Client: What is the target?

Consultant: It is 5-hydroxyisourate hydrolase from a Pleosporomycetidae fungus, possibly just one domain.

Client: The target sequence is: MSTTETKPPITCHVLDTTVGRPAPSIPVLLTLHNPPPSLSSNPLTFSAQTNSDGRVTSWTPTSPFSASSVENVFQSEEGGEQMWSLRFDTEGYFGGRGVDTFFPEVEVRFRIKECQRGLRGGRREHFHVPVLLGPFGYTTYRGS

My 76-residue starting minibinder is: METIRVRVSPDHKSVEATYKGRELTPRELPGEPGTRVFFFPFEDLSLALVIDDDGNIHLALNAPGKIVTVEVEVEN

Backbone model:
Amino acid sequence: MSTTETKPPITCHVLDTTVGRPAPSIPVLLTLHNPPPSLSSNPLTFSAQTNSDGRVTSWTPTSPFSASSVENVFQSEEGGEQMWSLRFDTEGYFGGRGVDTFFPEVEVRFRIKECQRGLRGGRREHFHVPVLLGPFGYTTYRGS
Amino acid sequence: METIRVRVSPDHKSVEATYKGRELTPRELPGEPGTRVFFFPFEDLSLALVIDDDGNIHLALNAPGKIVTVEVEVEN
């Protein structure tokens, strides 16, 4: 186990606003839609579940043949602006609690600029995406 | 018609809310450093209010079957 664990550049958090508690065990899919061609000709996807605190703090590539981590592709010097999305499988969460929901899923699309990745003299930023989740409405924003 | 009125102190350390003439009792939840998260339950209605580390306010309201407005005042 690495002793110098850095958190990934993209994290998220889900709060269940019906009860004011973290929303655990929600499957989350993180997608880089425009990877550099040298890394992949197709979007790169990573998966996780929210933990007991409603957070995702690490990601697993969905392909067993990919050597690319979120960190590796985030700091790639190719490709300029990156287009990312987070997809939260919220129907299962509410369904398991007997709560009807309008949303089969919640998806948040965002961009990360080259200078925000620490390239070309820029300062590397962290991107935290909180979701205040209700069954018929949600709010998301860039945290940090 | 019915309004949840929220008052935020100038230092962002306290938040008060009233609804139907009653003071709502908040529960503060853990958040990121510099972030404050308040949860205001009332019967089948609830309001989550976040003050992020830049001082921006984010709201999520659950008010099934009701027409409710939320007014937020940040005091000087």

Where does it sit?

Consultant: Against the target's T17–G20 stretch and a neighboring surface including R55, H128, L132, T139 and Y141. All structures and binding effects here come from computer models, not measurements. Each design modifies the template, meaning the best binder so far. Substitutions always refer to the binder.

Client: S46G with N62S: keep or toss, binding-wise?

Consultant: Toss; predicted binding worsens greatly. The binder's S46 and N62 both hydrogen-bond to the backbone of target T17, and N62 also bonds to its side chain. Glycine and the shorter serine merely graze it, apparently lacking the reach.

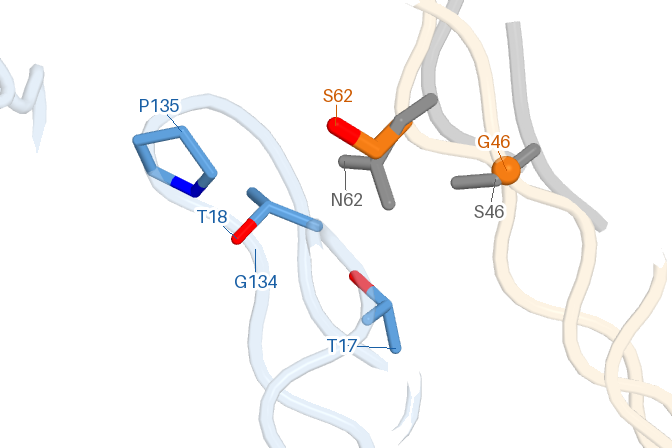
S46G and N62S near target T17 and T18, with old side chains gray, new ones orange and target residues blue. In every panel, a dashed line is a polar contact in that particular model; some don't hold up in repeat predictions, and the text doesn't count them.

Client: Would S46N with N62Q leave binding unaffected?

Consultant: No, it is expected to drop. Binder Q62 keeps the side-chain bond to target T17, but N46 switches to T18, and the T17 backbone loses these partners. Polarity alone seems insufficient; length matters too.

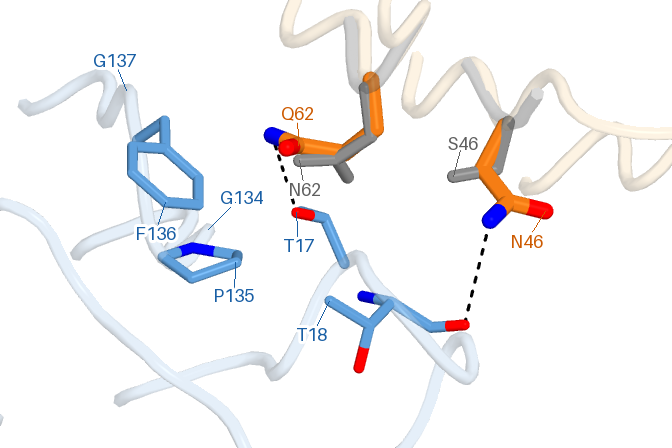
S46N and N62Q near target T17 and T18.

Client: Does V50L with N62S push affinity up or down?

Consultant: Far down, by prediction. The binder's V50 rested against target L132 and Y141, and N62 held T17. This design has no reliable placement, so contacts cannot explain it.

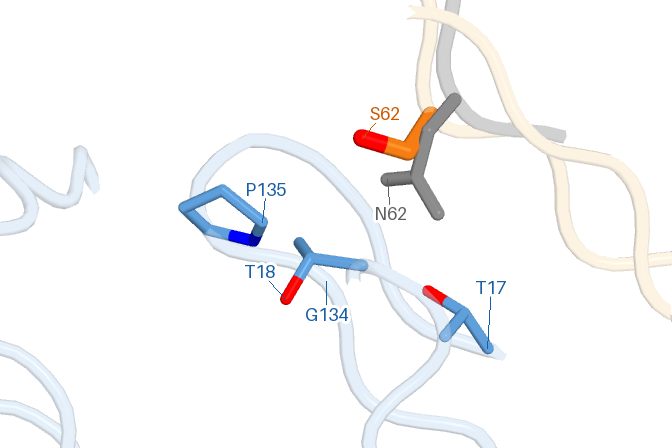
N62S near target T17 and T18.

Client: Is L29I with E32R an improvement?

Consultant: No, a large predicted regression. Binder I29 still meets target L15 and G20, but reversing the charge at loop position 32 removes the salt bridge to target R55 and puts arginine near target K7, also positive. The binder's N62 loses its T17 bonds too.

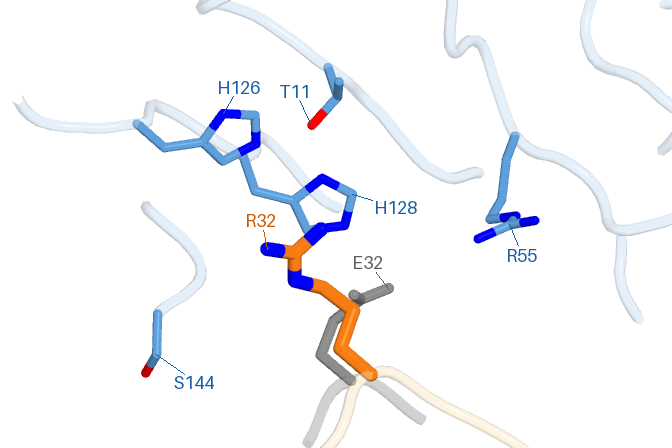
E32R near target R55 and H128.

Client: Does F39W with A60N weaken or strengthen the grip?

Consultant: It strengthens it in the model, giving a new template. Both are binder strand positions. W39 retains phenylalanine's contact with target V19 and G20, and its ring NH can bond to the T17 backbone. Where alanine only touched target L132, N60 hydrogen-bonds to T17 and the L132 and G137 backbones. Either or both could be responsible.

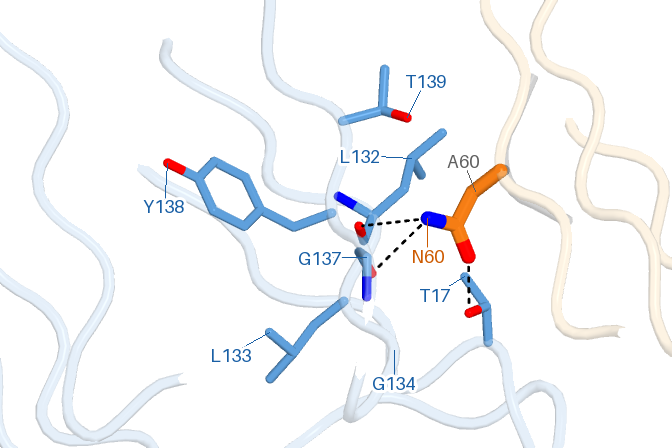
A60N among target T17, L132 and G137.

Client: L29I, E32P, S46Y and L59I: keep or toss?

Consultant: Toss; computed binding is much worse. The binder gives up the acid facing target R55 and the small hydroxyl facing T17, but without a trustworthy arrangement the cause stays unclear.

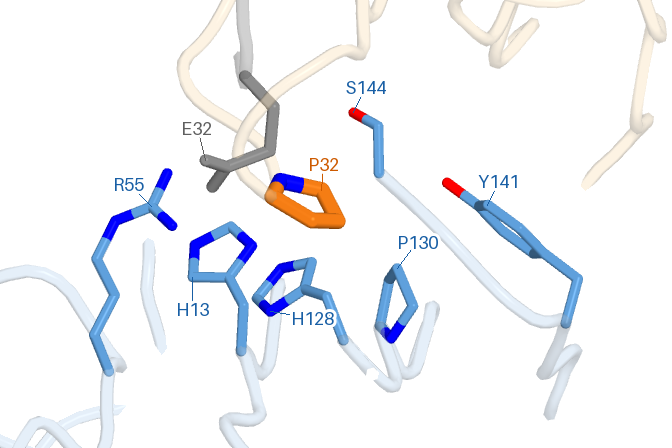
E32P overlaid on the template's pose, near target R55 and H128.

Client: Is binding unaffected by E32D with N60H?

Consultant: No, predicted binding falls. Binder D32 preserves the bridge to target R55 and adds a bond to H128. H60 bonds to target G137 and T139 but no longer to T17 or L132, which may be the cost.

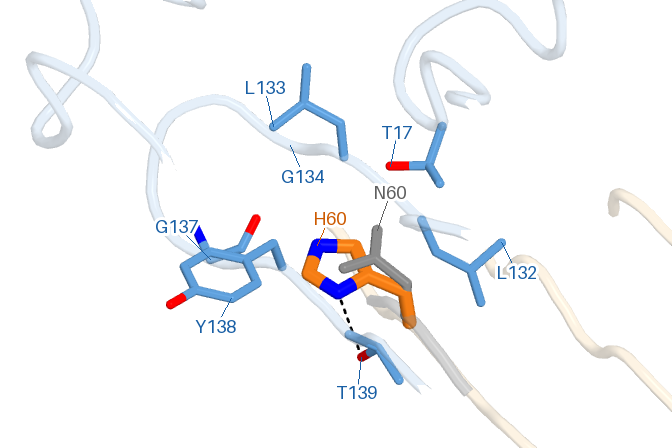
N60H among target T17, L132, G137 and T139.

Client: N60S with N62S: affinity up or down?

Consultant: Sharply down in the model. Binder S60 only touches target L132, and S62 has no lasting contact. Serine seems too short to reproduce either asparagine's bonds to target T17.

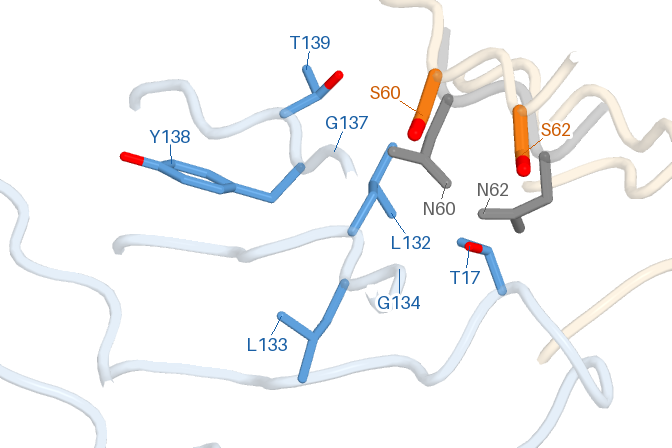
N60S and N62S near target T17 and L132.

Client: Does E32R with N60Q improve binding?

Consultant: No, it is predicted to be far worse. The bridge to target R55 disappears. Like histidine, the longer Q60 bonds to target G137 and T139 while giving up the bonds to T17 and L132.

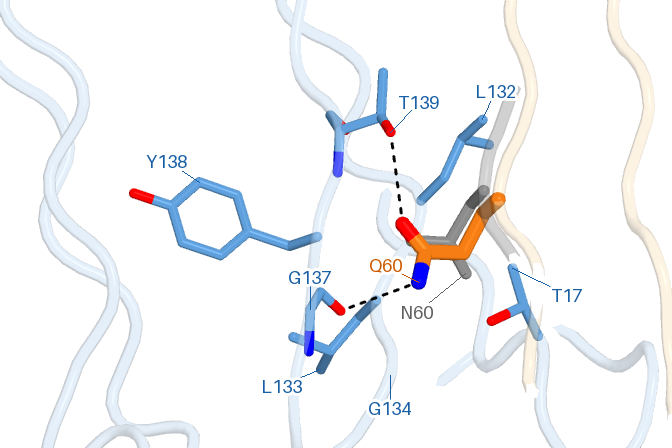
N60Q among target T17, L132, G137 and T139.

Client: Would T35V with S46D loosen or tighten the hold?

Consultant: Loosen it considerably, as modelled. Binder position 35 skims target S144 either way. D46 loses serine's bond to the T17 backbone, perhaps because a carboxylate cannot donate a hydrogen bond, and binder N60 releases target G137.

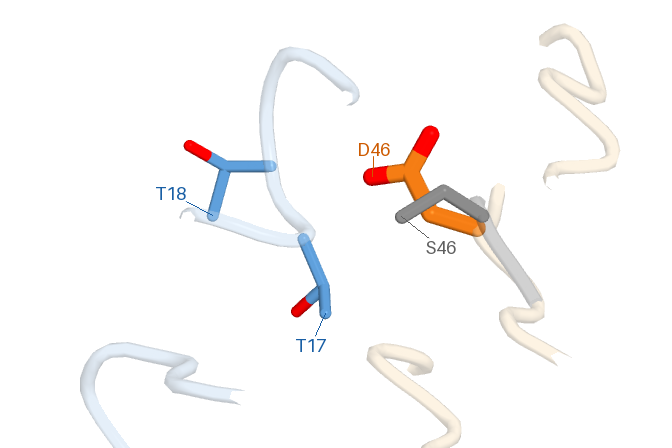
S46D beside target T17 and T18.

Client: G31V, T35D, F42Y and D52Q: keep or toss?

Consultant: Keep; predicted binding improves, making this the template. Binder D35 hydrogen-bonds to the target's terminal S144, which threonine only brushed. Q52, unlike the earlier aspartate, lies against target Y141 and bonds to the R142 backbone. V31 makes glancing contacts and Y42 no steady ones. Holding the target's tail plausibly helps, though no substitution is isolated.

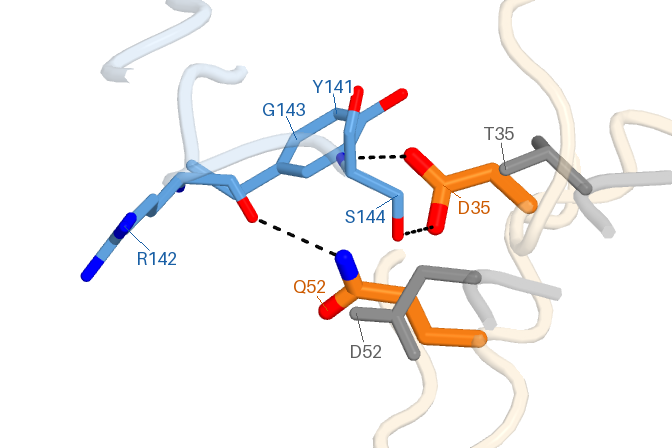
T35D and D52Q along target Y141–S144.

Client: Is it true that E32S with L59T leaves binding unchanged?

Consultant: No, a drop is expected. Binder position 59 bonds to target T139 through its backbone, which threonine preserves. S32 trades target R55 and H128 for the S144 backbone, probably a poor exchange for a salt bridge.

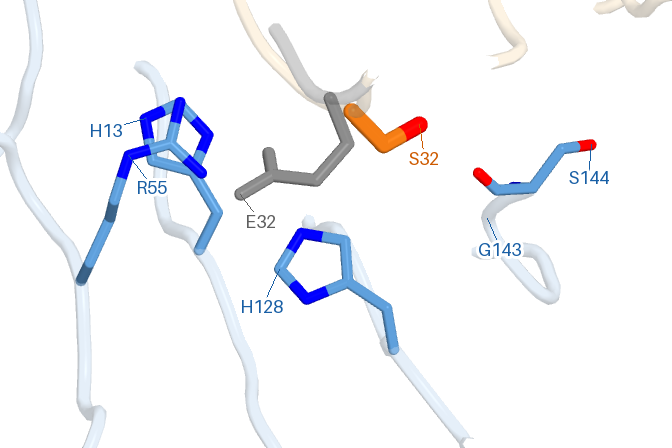
E32S near target R55, H128 and S144.

Client: Which way do P33I, W39F, S46K and H58M move affinity?

Consultant: Steeply down, by prediction. Binder I33 still skims target S144 and M58 still meets Y141, but neither F39 nor K46 bonds to the T17 backbone. Binder N60 also loses T17, and L59 its bond to target T139.

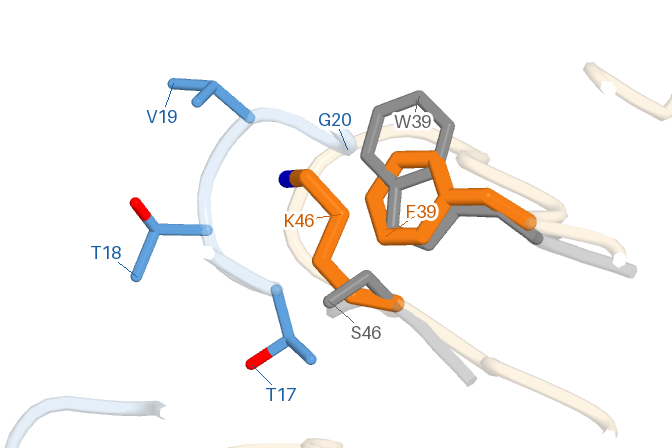
W39F and S46K beside target T17–G20.

Client: Does L29Q with D35E represent an improvement?

Consultant: No, a major computed regression. Binder Q29 keeps target L15 but exchanges G20 for P22, while E35 retains S144 and adds Y141. The contacts offer no clear explanation, though a polar amide may suit the L15 patch less than leucine.

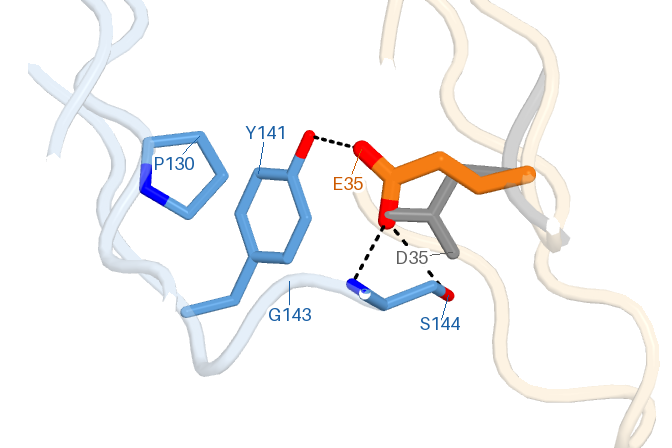
D35E near target Y141 and S144.

Client: Do V31G, D35T, W39F and N60A weaken or strengthen the grip?

Consultant: They weaken it greatly in the model. These restore starting residues: binder F39 and A60 form no hydrogen bonds to target T17, T35 holds S144 less extensively, and G31 loses its light contacts. That supports the earlier substitutions as a group.

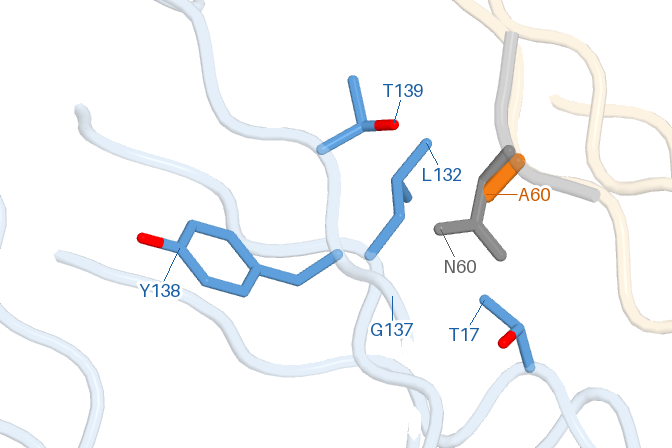
N60A near target T17 and L132.

Client: V50A with I67R: keep or toss?

Consultant: Keep as the template; predicted binding improves. Binder A50 touches target Y141 as valine did, and position 67 has no steady contact before or after. Binder N60 shifts a bond from target T139 to G137, but the contacts don't readily explain the gain.

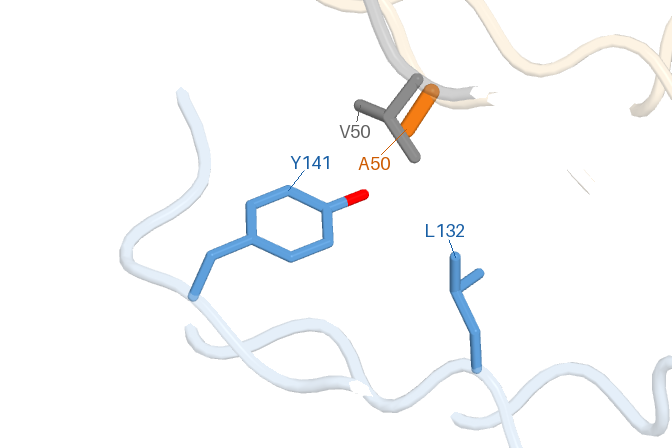
V50A near target L132 and Y141.

Client: Would R27Q, D35E, A48F and H58R leave binding unaffected?

Consultant: No, predicted binding plunges. The binder's R27 bonded to the target's V19 and G20 backbones, D35 held S144, A48 sat against T17 and H58 against Y141. Phenylalanine might crowd T17, but with no dependable pose that is conjecture.

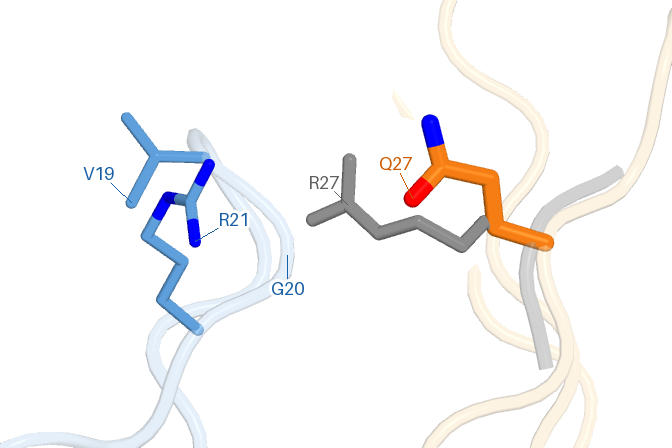
R27Q overlaid on the template's pose, near target V19, G20 and R21.

Client: Which design is best overall?

Consultant: The one carrying G31V, T35D, F39W, F42Y, V50A, D52Q, A60N and I67R. It is predicted to bind far better than the start, with a confidently modelled interface.

Its sequence is: METIRVRVSPDHKSVEATYKGRELTPRELPVEPGDRVFWFPYEDLSLALAIQDDGNIHLNLNAPGKRVTVEVEVEN

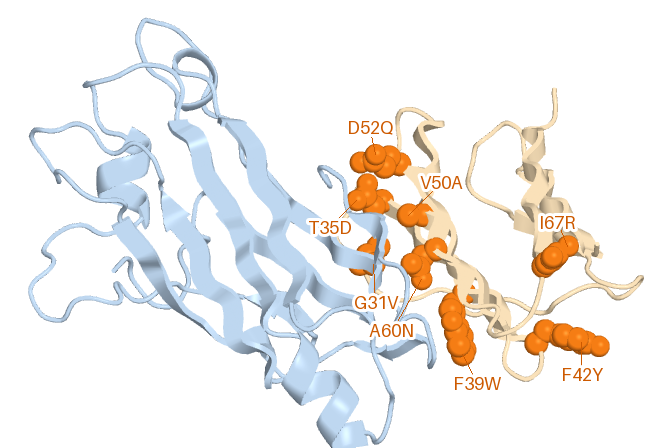
The final complex, target pale blue and binder pale orange, with side chains differing from the start as orange spheres.

Client: What does this target want from a binder?

Consultant: The predictions favor well-fitted hydrogen-bonding groups around target T17: binder W39, S46, N60 and N62, with little A48 alongside. Next to these, binder R27 bonds to the target's V19–G20 backbone and nonpolar L29 covers L15.

They also favor an acid at binder position 32 opposite target R55, and D35 and Q52 along the target's tail. Binder A50 and H58 rest against target Y141, while the L59 backbone pairs with T139.

Avoid lengthening or shortening the asparagines at 60 and 62, replacing S46, or removing the negative charge at 32. Because substitutions always came in groups, each preference is an inference, and extra contacts alone do not guarantee better predicted binding.